# Nanobody substitutions against an AIG2-like domain

The target was a gamma-glutamylcyclotransferase AIG2-like domain-containing protein from Micrococcales.

Target sequence: MTRPEERHVERIFSFGTLQDPVVQASLFGRPLVARADSLHGWALRDIRIDDAEVVALSGLDMHPALVETGSTQDVVCGAILEVTPKELVDADVYERRTFHRISVVLESGTRAWAYVPSS

Starting nanobody, numbered sequentially like the target: QVQLQESGGGLVQAGGSLRLSCKASGILLSNYLTTWYRQAPGKERELVALILPGGSTNTVDSVKGRFTISRDNVQNTVYLEMNNLKPEDTAVYYCNANRPLGGVRYWGQGTQVTVSS

Predicted starting complex, target first:
């Protein structure tokens, strides 16, 4: 018997494909409540990511990723997506350890999870 | 190097059928969210269909019942079966493999589908 959730809303900051309701419905079985927001002190940079699922010798590719810069002039625009704690665990699985989540505070003052490179 | 190669596009009369293929090298598509997008002239790229690593699929309402996405893990290929094609399905179709939260994504070059009335 599963305990009731004491808090049933977690928040993910997304700058990418998770903002699409079709992707949301496919991953979670429902469209998510979404609101525009921004992350200061971070930038999107193309970086080399060691994707463990790449089988070729030259498999490190450049991907846009959140990189902390510390400059308040750097802003990433995106959306807050409301998920349940179980849905948050499912989100971690889809990243397959290439990315992990950290807690950030957005421009609105809202605390959310952002996914950053694991290495 | 990771590559996604689309094929199977072409010119077809309305009511006809095409099967698009997205063959991957350098990754196993069974480990990615694989998506077909399309972009008609003057329009934004739009999601058409997707398949999850576990094999579950979804299609957008405008093509539901006409388009089917599937994956062949032996051939490392994702397909888009397109039936009862309409002129509004005319677009360049793109294959995408991604992890939706962190930013890992791979794109194919696209294949043109043209549906004449």
């Amino acid at each position: 018997m599963t305990r009731p959730e004491e808090r049933h809303v977690e928040r993910i900051f997304s700058f990418g494909t998770l903002q699409d309701p079709v992707v949301q419905a496919s991953l979670f079985g429902r469209p998510l409540v979404a609101r525009a927001d921004s992350l200061h002190g971070w930038a999107l940079r193309d970086i080399r990511i060691d994707d463990a699922e790449v089988v070729a010798l030259s498999g490190l590719d450049m991907h846009p990723a959140l990189v902390e810069t510390g400059s308040t002039q750097d802003v990433v625009c995106g959306a807050i997506l409301e998920v349940t704690p179980k849905e948050l665990v499912d989100a971690d699985v889809y990243e397959r350890r290439t990315f992990h989540r950290i807690s950030v505070v957005l421009e609105s003052g809202t605390r959310a999870w952002a996914y950053v490179p694991s290495s | 190097q990771v590559q996604l190669q689309e094929s199977g596009g072409g010119l077809v009369q309305a009511g006809g059928s095409l099967r698009l293929s997205c063959k991957a090298s350098g990754i196993l598509l069974s480990n990615y969210l694989t998506t077909w997008y399309r972009q008609a002239p003057g329009k934004e790229r739009e999601l058409v269909a997707l398949i999850l690593p576990g094999g579950s699929t979804n299609t957008v309402d405008s093509v539901k019942g006409r388009f089917t996405i599937s994956r062949d893990n032996v051939q490392n290929t994702v397909y888009l079966e397109m039936n009862n094609l309409k002129p509004e399905d005319t677009a360049v179709y793109y294959c995408n493999a991604n992890r939706p939260l962190g930013g890992v994504r791979y794109w194919g070059q696209g294949t043109q589908v043209t549906v004449s009335s």

All structures came from modelling, and their effects on binding were predicted rather than measured.

## Round 1: Y32F, P100F, L101M

Predicted affinity for the Y32F/P100F/L101M variant fell sharply. In the starting binder, CDR1's Tyr32 grazed target Asp51, while CDR3's Pro100 rested on target Leu27. Binder Leu101 nestled among target Ile12, Leu18, Ala91, Glu95 and Tyr115. The variant had no reliable pose, so the starting design remained the parent sequence.

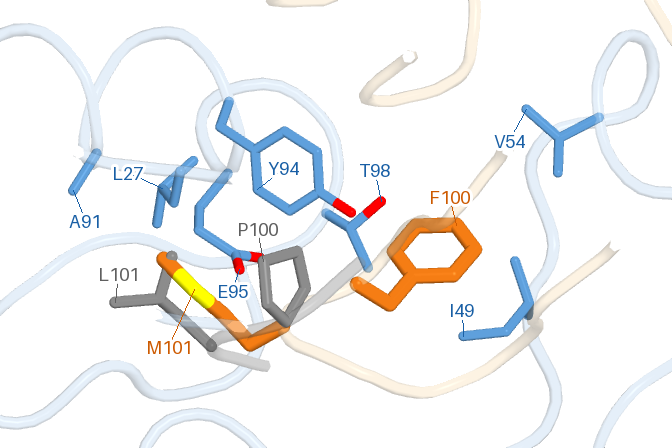
L101M and P100F near target Leu27, Ala91 and Glu95, with old side chains gray, new ones orange and target residues blue. These views use one predicted model apiece and draw its polar contacts as dashes; the text counts only contacts that most of the models share.

## Round 2: N31E, P100Q

Carrying N31E and P100Q, the binder formed a much weaker predicted interaction than the parent sequence, with no dependable pose. Binder Asn31 had brushed target Glu53 and Arg96. Glutamate may have repelled the former, while glutamine removed proline's backbone constraint.

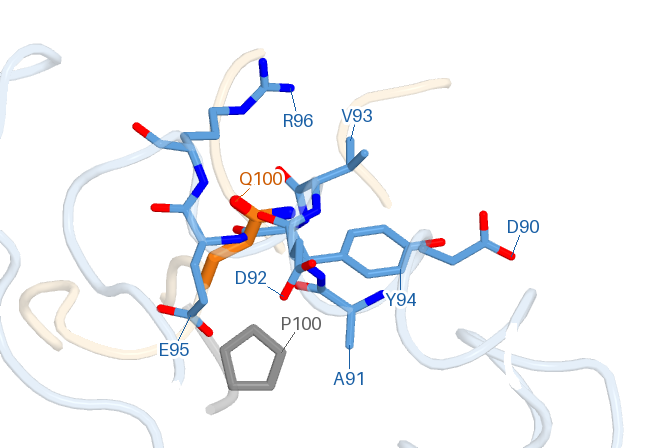
P100Q overlaid on the parent pose, near target Tyr94 and Glu95.

## Round 3: I27T, L28V, P100K

With I27T, L28V and P100K, predicted binding weakened greatly and the pose became uncertain. Binder Ile27 and Leu28 in CDR1 had no lasting target contacts. Suspicion therefore fell on replacing proline with flexible, charged lysine, although that substitution was not isolated.

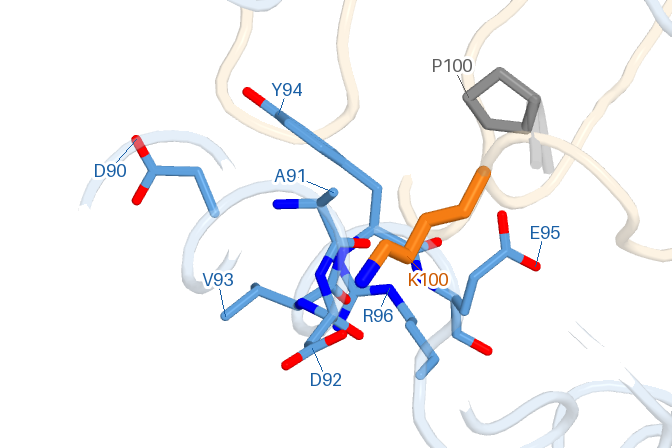
P100K overlaid on the parent pose, near target Ala91 and Tyr94.

## Round 4: P100F, G102L

The P100F/G102L variant showed a large loss of predicted affinity and could not be placed reliably. Binder Gly102 had hydrogen-bonded to target Glu95 through its backbone. Adding bulk on both sides of binder Leu101 may have distorted the CDR3 tip.

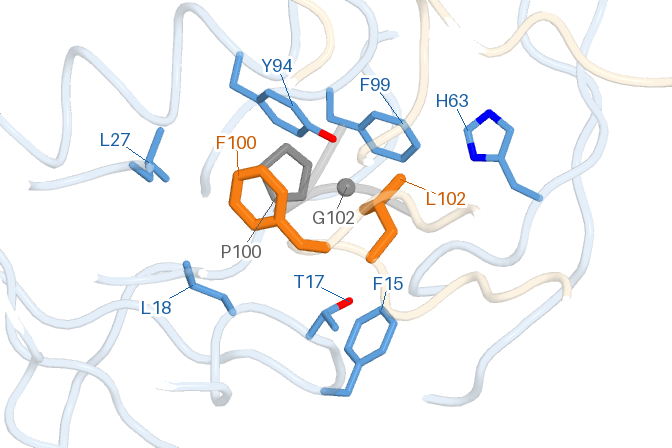
P100F and G102L near target Leu27, Tyr94 and Phe99.

## Round 5: I27L, G102L

Making I27L and G102L would probably compromise binding severely, the model indicated. No convincing pose emerged. Since I27L was a conservative exchange at a position without steady contacts, crowding by the binder's new leucine near target Glu95 seemed the likelier cause.

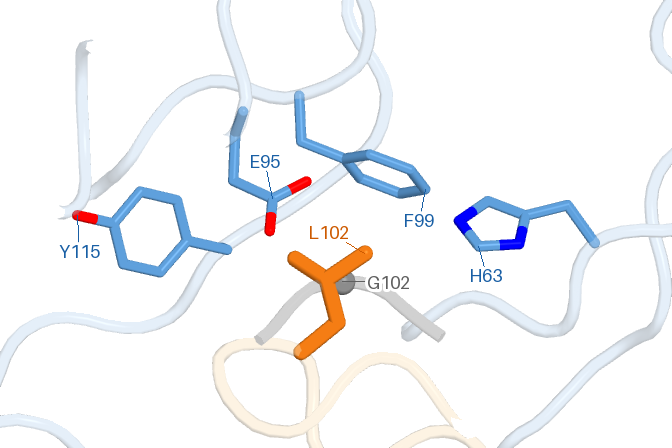
G102L near target Glu95 and Phe99.

## Round 6: S30K, Y32F, L50M

S30K, Y32F and L50M produced far looser predicted binding than the parent sequence, leaving the pose unresolved. Binder Ser30 had no regular partner, but Leu50 in CDR2 had lain against target Val22, Val23 and Ser26. Methionine might have fitted that helix less snugly, and Y32F removed a hydroxyl.

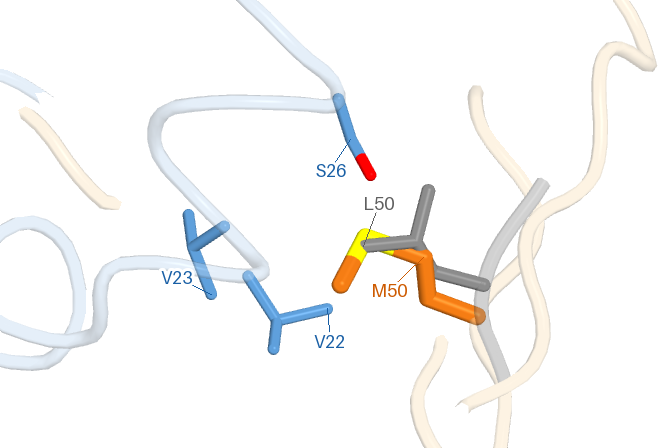
L50M beside target Val22, Val23 and Ser26.

## Round 7: L52M, R99A, G102N

Predicted affinity for the L52M/R99A/G102N variant dropped steeply, and no trustworthy pose remained. Binder Leu52 had only skimmed target Ser26, Leu27 and Tyr94. Binder Arg99, however, had formed a salt bridge with target Asp51 and a hydrogen bond with Thr98, neither of which alanine's methyl group could supply.

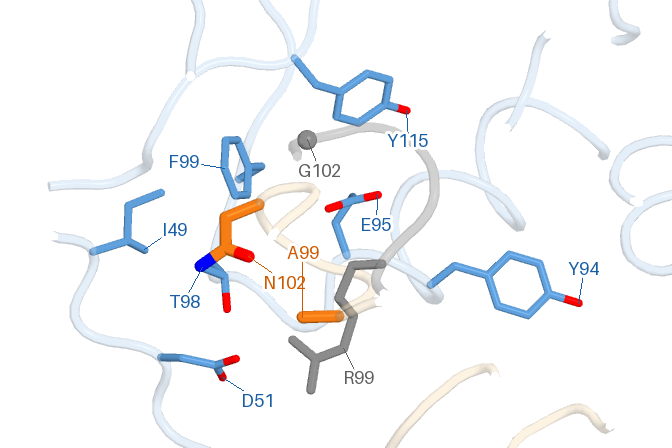
G102N and R99A overlaid on the parent pose, near target Asp51 and Glu95.

## Round 8: N31D, L52F

Carrying N31D and L52F, the binder was predicted to interact far more weakly and found no clear pose. Both original residues had made only light contacts. Aspartate plausibly brought an unfavorable charge toward target Glu53, while phenylalanine may have crowded target Ser26 and Leu27.

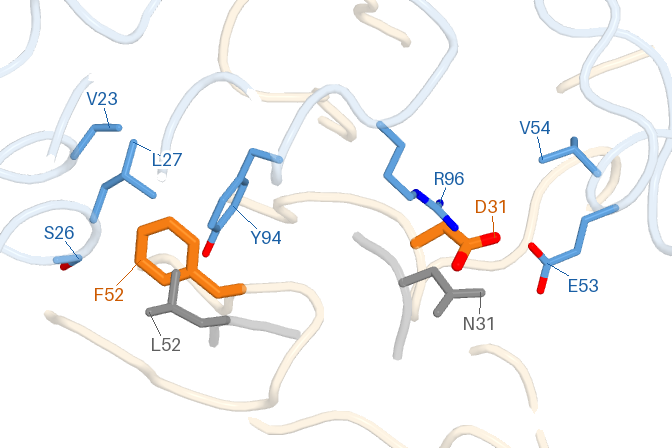
L52F and N31D near target Ser26, Leu27 and Glu53.

## Round 9: L101S, G102V

With L101S and G102V, modelled binding deteriorated badly, without a credible pose. Serine was probably too small and polar for the largely hydrophobic pocket that binder Leu101 had filled. Branched valine may also have strained the neighboring backbone, which had bonded to target Glu95.

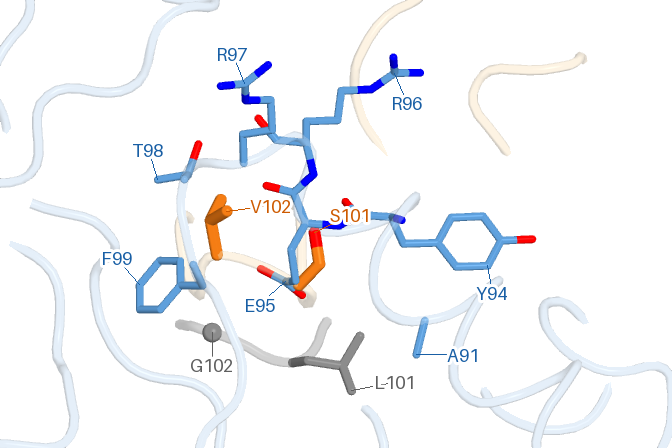
L101S and G102V overlaid on the parent pose, near target Ala91 and Glu95.

## Round 10: L50E, Y106R

The L50E/Y106R variant lost predicted affinity, though less drastically, and its pose was uncertain. L50E put a charge where leucine had covered target Val22 and Val23. Y106R removed the CDR3 aromatic ring that had leaned on target His63. Either could have been costly.

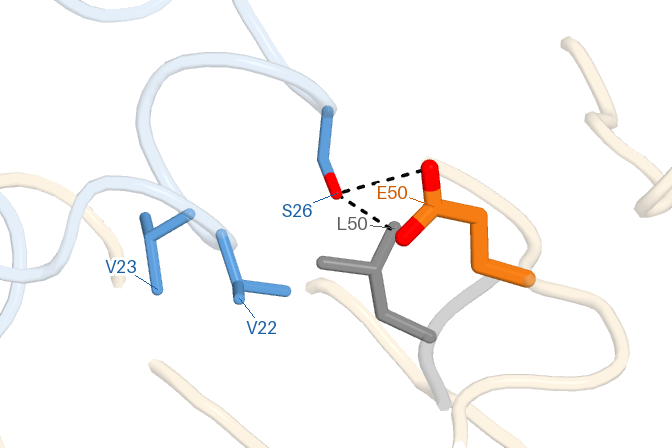
L50E beside target Val22, Val23 and Ser26.

## Round 11: L50F, L101Y, Y106G

L50F, L101Y and Y106G together would probably impair binding heavily. The model could not settle on a pose. Rigid rings replaced two well-packed binder leucines, perhaps overfilling their sites, while glycine left no side chain to meet target His63.

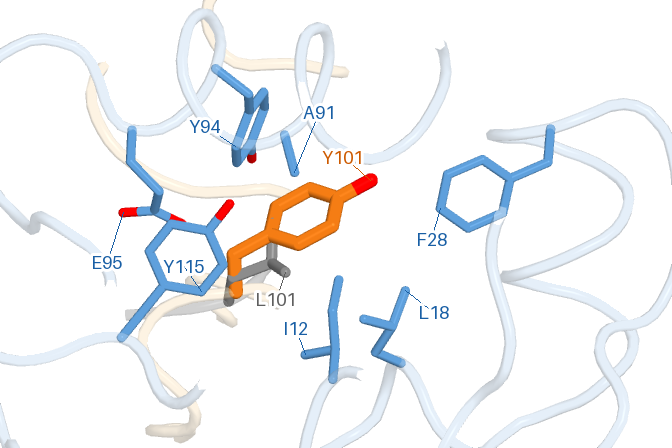
L101Y among target Ile12, Leu18 and Tyr115.

## Round 12: G102L, V104L

Compared with the parent sequence, G102L and V104L gave much looser predicted binding and no reliable pose. Binder Val104 in CDR3 had packed against target His63 and Phe99. Leucine preserved its hydrophobic character, so G102L, already present in other poor variants, was the stronger suspect.

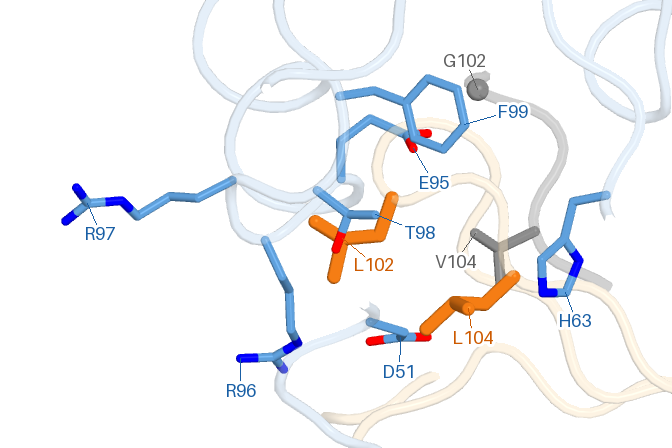
G102L and V104L overlaid on the parent pose, near target His63 and Phe99.

## Round 13: L28R, N31S

Predicted affinity for the L28R/N31S variant rose substantially. Where binder Asn31 had merely brushed target Glu53, the shorter serine packed against it and formed a hydrogen bond. Binder Arg28, like the leucine before it, made no steady contact, although its charge may have complemented this acidic loop. Binder Arg105 also gained contact with target Pro64. This variant became the parent sequence.

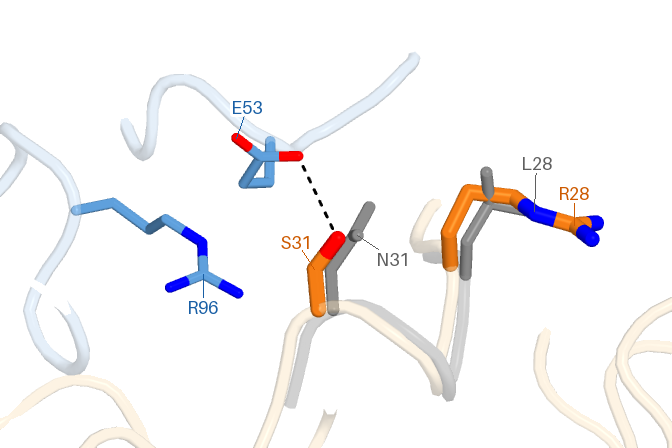
N31S and L28R with target Glu53 and Arg96.

## Round 14: L50Y, N98S

Carrying L50Y and N98S, the binder had a far weaker predicted interaction than the new parent sequence, and a doubtful pose. Tyrosine may have fitted target Val22 and Val23 less well than leucine. Serine may have been too short to keep binder Asn98's hydrogen bond to target Thr17.

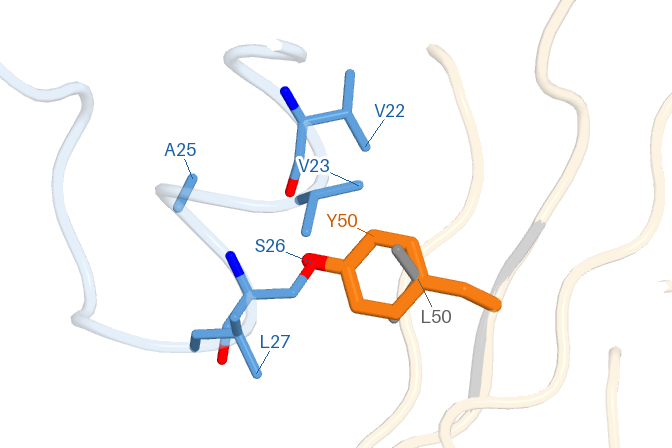
L50Y overlaid on the parent pose, near target Val22, Val23 and Ser26.

## Round 15: L52I, R99Y, V104L

With L52I, R99Y and V104L, predicted binding weakened markedly. In the parent sequence, Leu52 had packed on target Ser26 and Leu27, and Val104 on target His63 and Phe99. Binder Arg99 had paired with target Asp51 and bonded to the target's Tyr94 backbone. Without a dependable new pose, the contacts could not explain the loss.

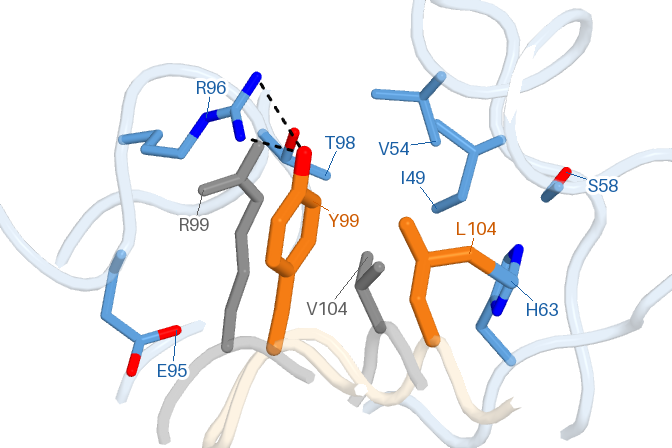
R99Y and V104L near target His63, Glu95 and Arg96.

## Round 16: L33V, G102A

The L33V/G102A variant suffered a large loss of predicted affinity. Binder position 33 shifted its faint contacts from target Thr17 and Val23 to Leu27 and Tyr94. Binder Ala102 kept the backbone bond to target Glu95 and added packing on Phe99. Despite other gains, binder Gly26, Tyr32 and Arg99 lost contacts with target Val55, Glu53 and Glu95, respectively, which may have outweighed them.

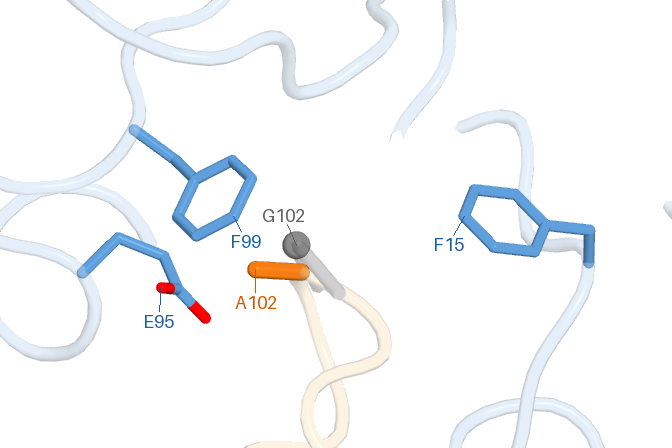
G102A with target Phe15, Glu95 and Phe99.

## Round 17: R99Y, G102S, V104L

R99Y, G102S and V104L together would probably improve binding. Binder Tyr99 traded arginine's salt bridge for a hydrogen bond to target Asp51 and packed broadly, including against target Arg96, where like charges had previously met. Binder Ser102 kept the backbone bond to target Glu95, added another hydrogen bond to it and touched Phe99. Binder Leu104 extended valine's contacts to target Asp51.

Binder Leu52 and Pro100 lost contacts with target Leu27 and Leu18, respectively, but the variant became the parent sequence. Round 15 had also included R99Y and V104L, suggesting that serine mattered, although that round carried L52I too.

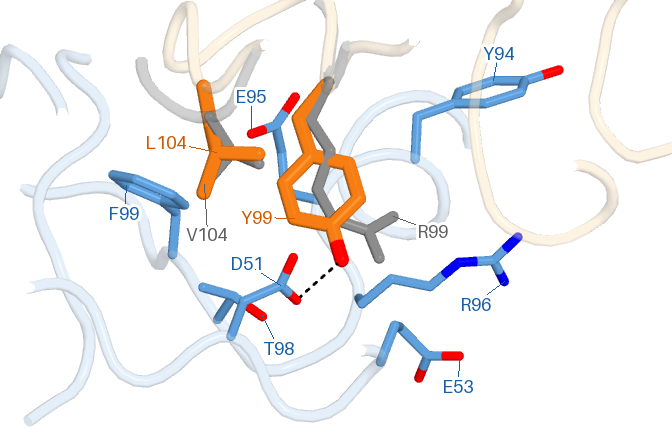
R99Y and V104L near target Asp51, Arg96 and Phe99.

## Round 18: L52Y, L101Y

Relative to this parent sequence, L52Y and L101Y produced far looser predicted binding and an indeterminate pose. Binder Leu52 had rested on target Ser26, and binder Leu101 had still occupied its pocket. Tyrosine was plausibly too bulky for one or both sites.

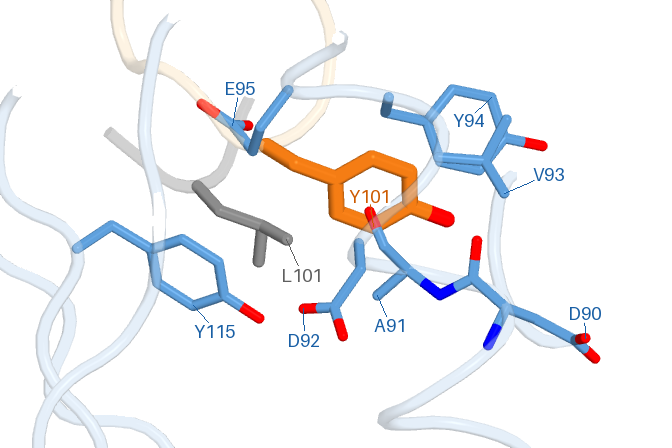
L101Y overlaid on the parent pose, near target Ala91, Glu95 and Tyr115.

## Round 19: L52I, R105A

Predicted affinity for the L52I/R105A variant went up, and both substitutions were kept. Binder Ile52 retained leucine's contact with target Ser26. In CDR3, Ala105 gave up arginine's packing on target Pro64 and only grazed His63. Binder Tyr99 gained a hydrogen bond to target Thr98, while framework Leu47 left target Val22. These shifts did not clearly explain the gain, but the acceptance of L52I suggested that round 15's loss depended on context.

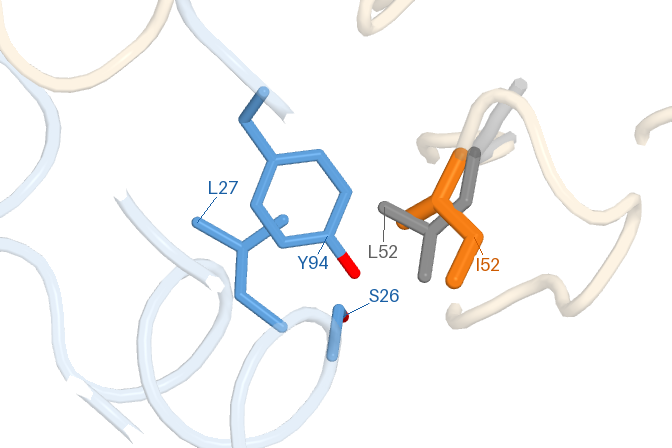
L52I near target Ser26, Leu27 and Tyr94.

## What this target wants from a binder

The best design carried L28R, N31S, L52I, R99Y, G102S, V104L and R105A. It had a confidently modelled interface and far better predicted binding than the start.

Final sequence: QVQLQESGGGLVQAGGSLRLSCKASGIRLSSYLTTWYRQAPGKERELVALIIPGGSTNTVDSVKGRFTISRDNVQNTVYLEMNNLKPEDTAVYYCNANYPLSGLAYWGQGTQVTVSS

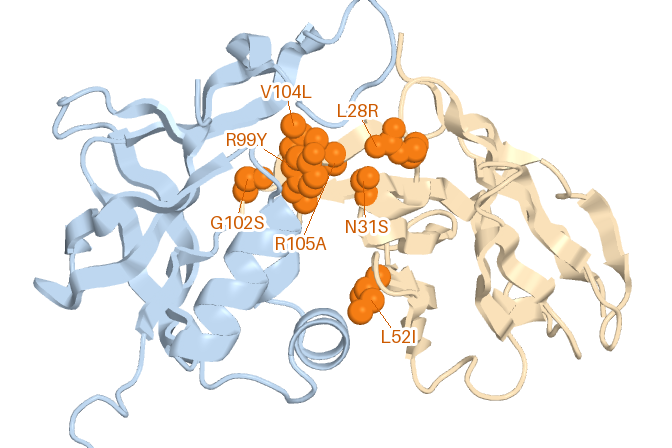
The final complex, with target pale blue, binder pale orange and substituted side chains as orange spheres.

In CDR3, the predictions favored Pro100 against target Leu27 and Tyr94, and Leu101 in the pocket around target Ile12, Leu18 and Tyr115. They also favored combining binder Tyr99, small polar Ser102 and aliphatic Leu104, which together engaged target Asp51, Glu95 and Phe99. Binder Tyr106 added packing on target His63 and a hydrogen bond to Asp51.

The target's acidic loop suited hydrogen-bond donors and a positive charge in CDR1. In the final model, binder Ser31 bonded to target Glu53, binder Arg28 formed a salt bridge with it, and binder Tyr32 bonded to target Asp51. In CDR2, aliphatic Leu50 and Ile52 covered the target helix around Val22 and Ser26, aided by a hydrogen bond from binder Asn58.

The predictions disfavored variants with acids at binder position 31, aromatics at 52, larger or nonpolar residues in place of serine at 102, or replacements of Leu50, Pro100 or Leu101. Because substitutions always came in groups, these preferences remained inferences about combinations.